Scientist: The target is the dATP/dGTP diphosphohydrolase N-terminal domain-containing protein from Gammaproteobacteria.

Target sequence: MTKLTGWQLIANERKRQIKEEGWSLSHDDQHGAGVLASAALCYRDASGPDSVMPHNWPWDATWWKPKSRERNLERAGALYQAAAEVAERAQEYRVRDDLREHVASCANLLDSILEIEAN

Starting minibinder: EEIRKEEAFLIYRVLVREVSKINPIYDGEARSLFEYLYEKGASPRKIYKYFLKFLRRVRERARR

Structure prediction before any mutation:
């Protein structure tokens, strides 16, 4: 598949983080929804591979690895999704729904960028 | 051109206001779309076109 939707791209990145980077459910729970959402925001705002690590980046600087705008948005969406899953497991359904809106925002932006680049 | 730049920012300001009315959490996303289009050299008409498409998707999402 050479043309994927923003939702599919985010879902693929979420699977990659779990499988290849060892991001288990208990690992996500230990960070918490707020930390994951903060990291997601940092990537959502990262314009490219030369983006400066923002002051609100929640982890060690060695984990700050911005890529293309597209890849950064995929990571942002995946991190928001992880945060939403943490909130769901904690039965914080309003927080979960707010975080899901952030995932949708990343997906919409990806769809927009892919459409613009195709033209 | 300075006139086209000012027109682009005016269009952005108007359209981001509509996004914020739906839910302010979309403000950052709207800014990111504008910056992407602007850095690509998109005309004000093209910025308006894609921003309206974005706004429609956000409105549809909010109704669900």
């Amino acid at each position: 598949m050479t043309k994927l939707t923003g939702w599919q791209l985010i879902a693929n990145e979420r699977k990659r983080q779990i499988k290849e980077e060892g991001w288990s459910l208990s690992h996500d729970d230990q960070h918490g929804a707020g930390v994951l959402a903060s990291a997601a925001l940092c990537y959502r705002d990262a314009s490219g591979p030369d983006s400066v690590m923002p002051h609100n980046w929640p982890w060690d600087a060695t984990w700050w690895k911005p890529k293309s705008r597209e890849r950064n948005l995929e990571r942002a969406g995946a991190l928001y999704q992880a945060a939403a899953e943490v909130a769901e497991r904690a039965q914080e359904y309003r927080v979960r729904d707010d975080l899901r809106e952030h995932v949708a925002s990343c997906a919409n932006l990806l769809d927009s960028i892919l459409e613009i680049e195709a033209n | 051109e300075e006139i086209r730049k000012e027109e682009a920012f005016l269009i952005y300001r108007v359209l981001v206001r509509e996004v914020s009315k739906i839910n302010p959490i979309y403000d950052g996303e709207a800014r990111s779309l504008f910056e992407y289009l602007y850095e690509k050299g998109a005309s004000p008409r093209k910025i308006y076109k894609y921003f309206l498409k974005f706004l429609r998707r956000v409105r549809e999402r909010a109704r669900r």

Colleague: All structures and binding effects here are computed predictions, presumably reasonable guesses but not measurements.

Scientist: For the first round, sum up the binding consequence of Y36→F + R57→I in the binder.

Colleague: A predicted decline. Binder Y36 rests against target I113 and I116 and hydrogen-bonds to E117, while binder R57 hydrogen-bonds to target S112. Both substitutions remove the bonding groups, which may explain the loss, but the variant cannot be placed reliably on the target. The starting design remains the parent sequence.

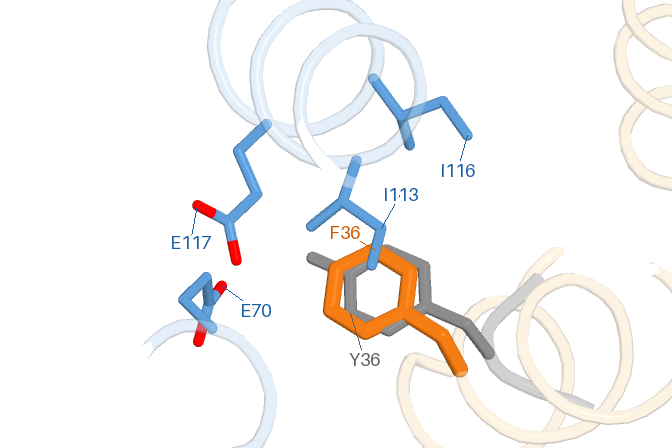
Y36→F near target I113, I116 and E117, with the old side chain gray, the new one orange and target residues blue. These views use one predicted model apiece and draw its polar contacts as dashes; the discussion ignores those that don't recur across predictions.

Scientist: Is binding impaired by I25→T + E29→K + L37→I + Y50→H?

Colleague: Yes, it is predicted to be impaired. In the parent sequence, I25 meets target E101 and H102, E29 hydrogen-bonds to target S105, and L37 and Y50 touch target I116. The variant's placement is uncertain, so the charge reversal and the altered hydrophobic surface both remain suspects.

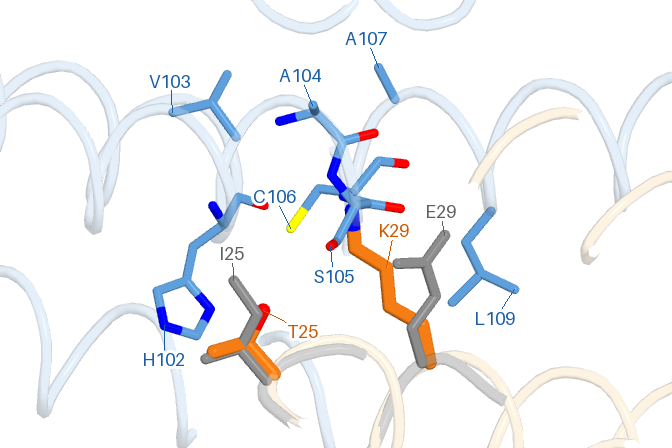
E29→K and I25→T, overlaid on the parent's pose, near target H102, S105 and L109.

Scientist: I only have budget for variants that improve binding. Does S32→A + K46→R qualify?

Colleague: It qualifies; predicted binding goes up. Binder S32 lies against target L109, whereas A32 makes a backbone hydrogen bond to target R69. Binder K46 has no stable partner, and R46 only grazes target I116 and N119. Binder L33 and F54 also gain contact with target S112 and L109, respectively. Alanine may stabilize the binder's second helix, though neither substitution is tested alone. Both enter the parent sequence.

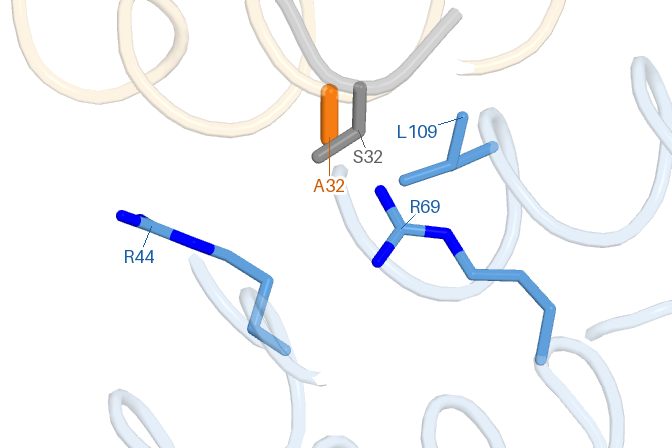
S32→A beside target R44, R69 and L109.

Scientist: Would K53→R be a step backward for this binder?

Colleague: No, the prediction is more like standing still. From the binder's third helix, either residue forms a salt bridge with target E115, although arginine loses lysine's packing there. Keeping the positive charge probably explains the similarity. K53 stays.

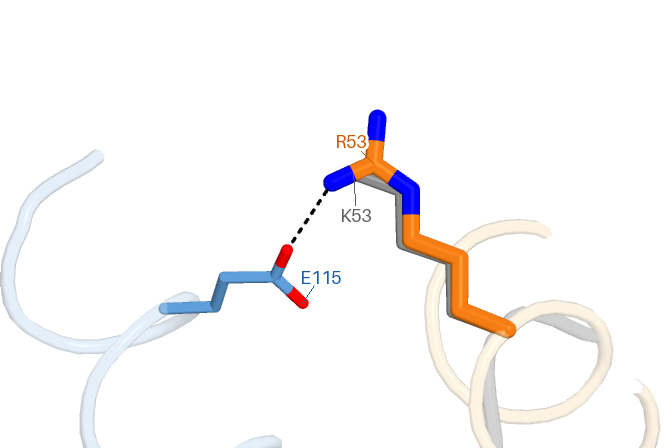
K53→R beside target E115.

Scientist: Should Y26→H be considered a downgrade from the parent sequence?

Colleague: No, a large predicted upgrade. On the binder's second helix, Y26 hydrogen-bonds to target E101 and leans on S105. Histidine keeps those interactions and adds a hydrogen bond to S105, while binder R57 loses contact with target D111. The smaller ring, whose nitrogens can donate or accept hydrogen bonds, plausibly fits this polar patch better. H26 is carried forward.

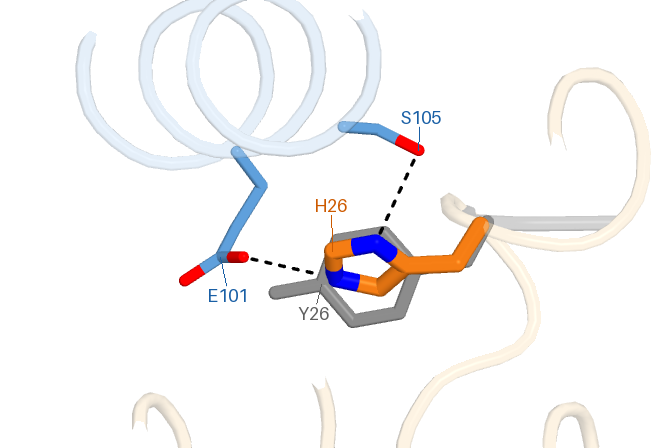
Y26→H beside target E101 and S105.

Scientist: Briefly, what does H26→F + R31→M + F54→I + R57→K do to binding?

Colleague: A steep predicted decline. Phenylalanine cannot make histidine's hydrogen bonds to target E101 and S105, and methionine cannot keep binder R31's salt bridge to target D45. Binder F54 covers target N108 and L109, and binder R57 bonds with target N108, S112 and E115, so the third helix's contacts are at risk too. With no trustworthy pose, the blame cannot be divided.

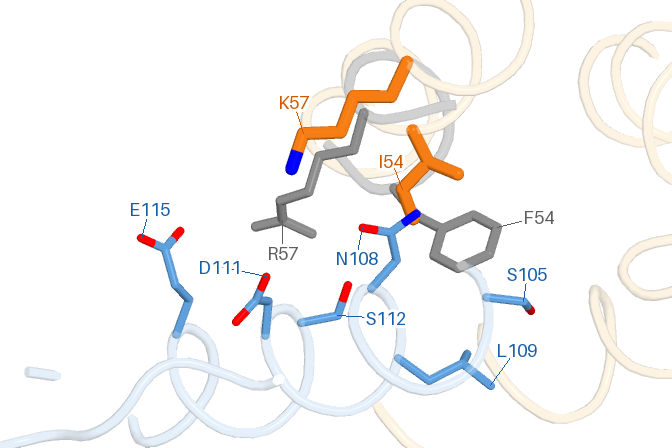
R57→K and F54→I near target N108, L109, S112 and E115.

Scientist: Does I25→Y + A32→D impair binding?

Colleague: Yes, severely, in the prediction. Binder I25 sits against target D98, E101 and H102, while binder A32 just brushes target R69 and L109. The substitutions add bulk and charge, but there is no dependable bound structure to show what goes amiss. The parent sequence stands.

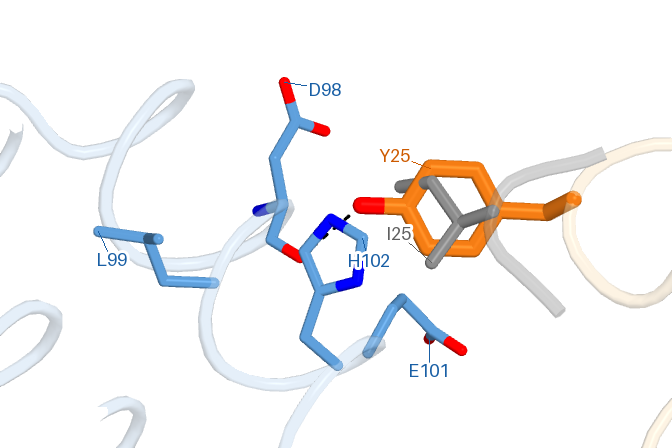
I25→Y near target D98, E101 and H102.

Scientist: Does H26→N + E29→W + L37→I + R57→M earn a place in my budget?

Colleague: It doesn't; predicted binding drops sharply. Binder E29 pairs with target R44 and hydrogen-bonds to S105, where tryptophan may be too bulky. Methionine lacks binder R57's polar tip, and the other substitutions reshape side chains facing target E101, S105 and I116. The variant has no clear pose, so the cause is conjecture.

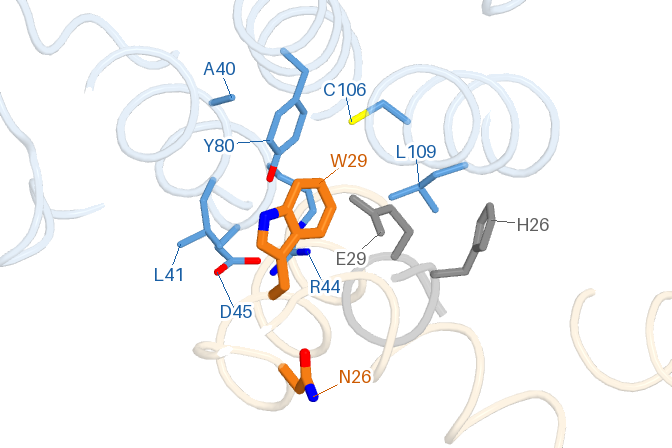
E29→W and H26→N, overlaid on the parent's pose, near target R44, Y80 and L109.

Scientist: Would I3→P + E29→A + L37→A + A42→L be a step backward?

Colleague: No, a predicted step forward. Binder A29 gives up glutamate's bonds to target R44 and S105 but still nestles against S105 and L109. Binder A37 keeps only a trace of leucine's contact with target I116, which L42 now reaches from a binder loop. Binder position 3 has no lasting contact either way. Meanwhile, binder A32 settles onto target L109, and binder H26 loses its hydrogen bond to target S105. Better hydrophobic packing may outweigh the lost bonds, but the credit belongs to the set, and all four join the parent sequence.

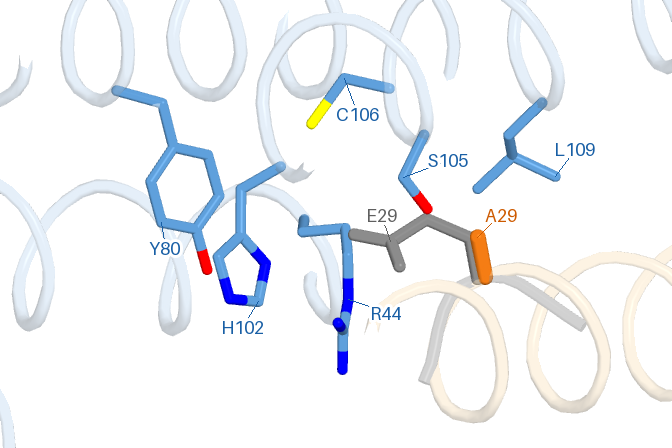
E29→A near target R44, S105 and L109.

Scientist: Is R31→M + L42→F a downgrade from that parent sequence?

Colleague: Yes, a predicted downgrade. Methionine removes a positive charge near target R44 but finds no partner, and phenylalanine touches target I116 as leucine does. Binder K40 gains contact with I116 too, but binder Y36 loses packing against target E117, and binder F54 and R57 lose hydrogen bonds to target N108. Perhaps the larger ring shifts the binder.

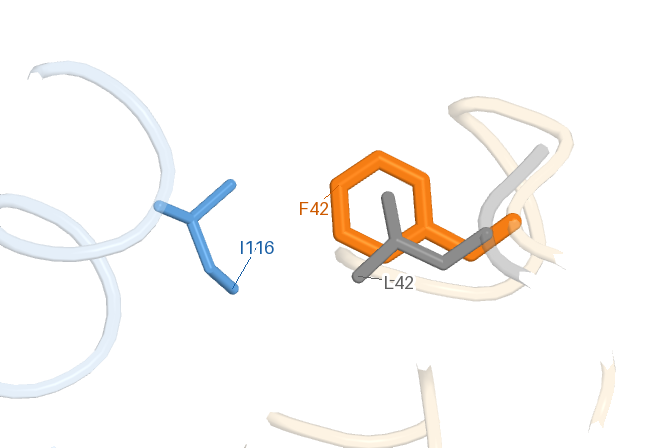
L42→F beside target I116.

Scientist: In a word or two, what is the binding consequence of R31→Y?

Colleague: None predicted. Tyrosine removes the like charge near target R44 without making a stable contact, and binder H26 regains its hydrogen bond to target S105. Apparently neither that repulsion nor that bond matters much here. R31 stays.

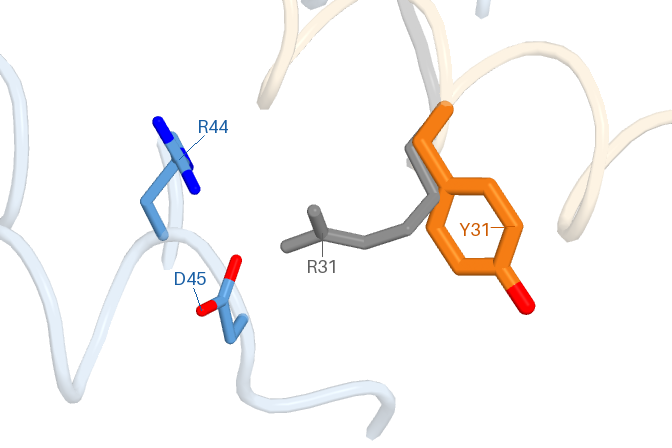
R31→Y near target R44 and D45.

Scientist: Is binding impaired by Y50→V?

Colleague: No, it is predicted to be preserved. On the binder's third helix, valine keeps tyrosine's contact with target I116 but loses the packing against E115 and the hydrogen bond to N119. Binder K53 gains a salt bridge to target E115, which may compensate. The parent sequence keeps Y50.

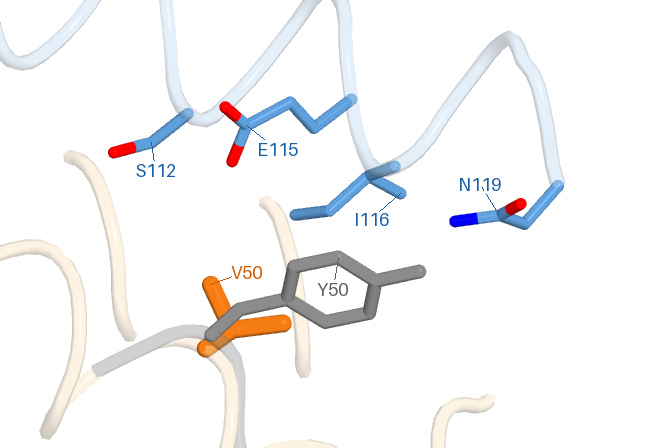
Y50→V near target E115, I116 and N119.

Scientist: With my budget reserved for improvements, does G28→M + Y36→Q + Y50→F + F54→M qualify?

Colleague: It doesn't; expected binding falls a long way. Binder G28 skims target R44, binder Y36 spans target R69, I113, I116 and E117, and binder F54 covers target N108 and L109. Replacing those two rings with flexible chains could undo much of the packing. The lost hydroxyl at binder position 50 seems less likely to matter, since valine is tolerated there, but no reliable pose is available to check.

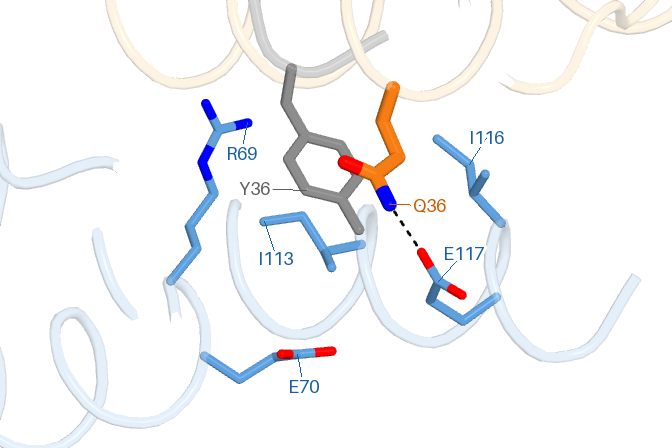
Y36→Q near target R69, I113, I116 and E117.

Scientist: Would I25→Y + G28→K + R31→E + Y36→F set the binder back?

Colleague: Yes, modelled binding worsens. Binder Y25 adds a hydrogen bond to target D98, binder K28 lies against target R44, and binder E31 finds no partner. However, binder F36 loses the hydrogen bond to target E117 and contact with R69, while binder H26 and L33 let go of target E101 and L109, respectively. These losses seem to outweigh the gains, including a salt bridge from binder R57 to target D111.

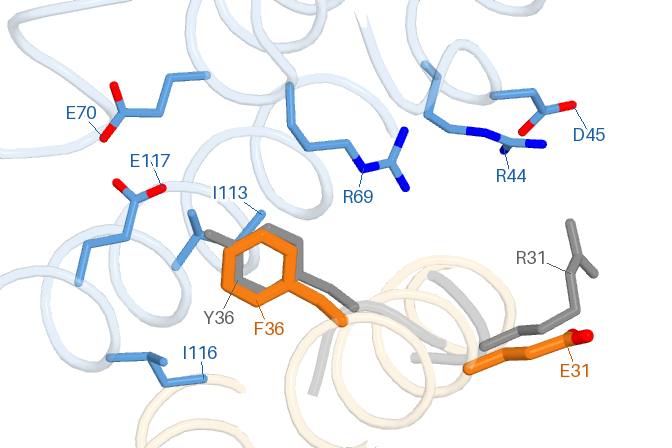
Y36→F and R31→E near target R44, R69, I113 and E117.

Scientist: Should we count R4→T + E6→A + H26→E + Y36→F as a downgrade?

Colleague: Yes, a computed downgrade. Binder positions 4 and 6, on the first helix, have no lasting target contact before or after. Binder E26 hydrogen-bonds to target S105 instead of E101, whose negative charge may repel it. Binder F36 keeps tyrosine's packing but again lacks the bond to target E117. Either change could contribute.

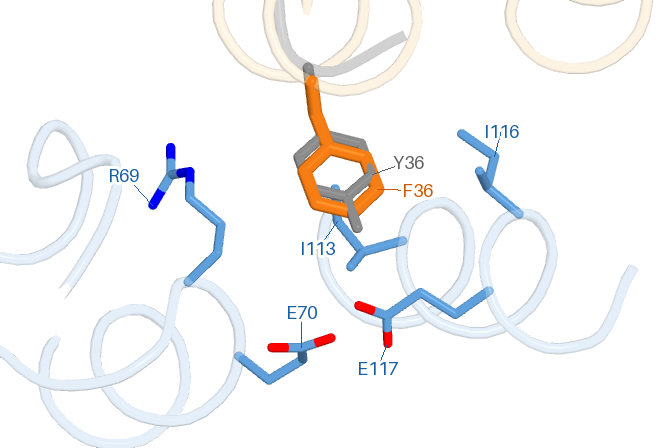
Y36→F near target R69, I113, I116 and E117.

Scientist: Sum up the binding consequence of I25→Y + A32→D on the current parent sequence.

Colleague: A predicted decline, where the earlier round with this pair gives a steep one. Binder Y25 hydrogen-bonds to target D98, and binder D32 forms salt bridges with target R44 and R69, though it sits near the like-charged D45. Binder H26 loses its hold on target E101, as in the other Y25 variant with a clear pose, so tyrosine may disturb its neighbor. Neither substitution is kept.

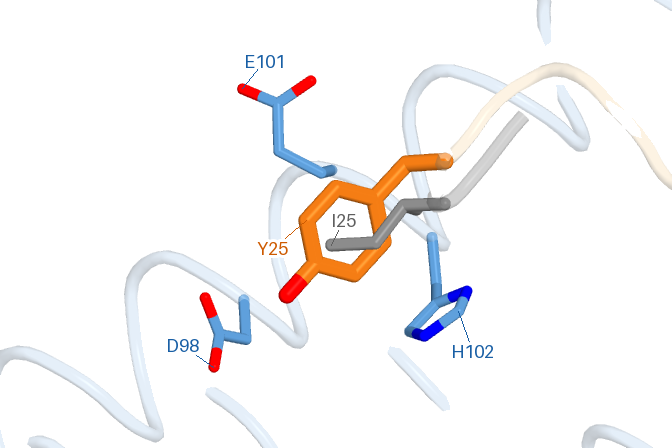
I25→Y beside target D98, E101 and H102.

Scientist: Which design is best overall?

Colleague: The one carrying I3→P + Y26→H + E29→A + S32→A + L37→A + A42→L + K46→R. Its interface is confidently modelled, and it is predicted to bind far better than the start.

Final sequence: EEPRKEEAFLIYRVLVREVSKINPIHDGAARALFEYAYEKGLSPRRIYKYFLKFLRRVRERARR

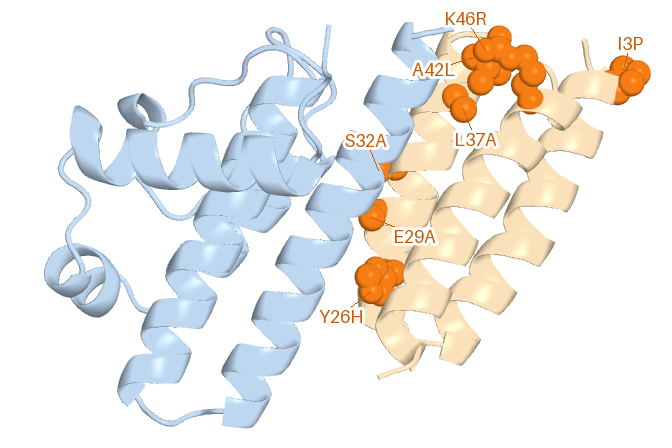
The whole final complex, with the target pale blue, the binder pale orange and side chains that differ from the start as orange spheres.

Scientist: What does this target want from a binder?

Colleague: The predictions favor hydrophobic cover along target L109, I113 and I116, with polar partners alongside. On the binder's second helix, the clearest preference is histidine at 26, facing target E101 and S105. The best design also has isoleucine at 25, small alanines at 29 and 32 and leucine at 33 against target L109, and tyrosine at 36, whose ring packs while its hydroxyl reaches target E117. From the loop, binder L42 meets target I116. On the third helix, F54 covers target N108 and L109, R57 bonds with target N108, S112 and E115, and R61 pairs with target E101. Apart from H26, these choices rest on grouped substitutions or contacts alone.

Binder positions 31, 50 and 53 tolerate the single substitutions tried. The predictions disfavor combinations that replace binder H26, Y36, F54 or R57, or that put tyrosine at 25, lysine or tryptophan at 29, aspartate at 32 or phenylalanine at 42. They favor a close overall fit over simply adding hydrogen bonds and salt bridges.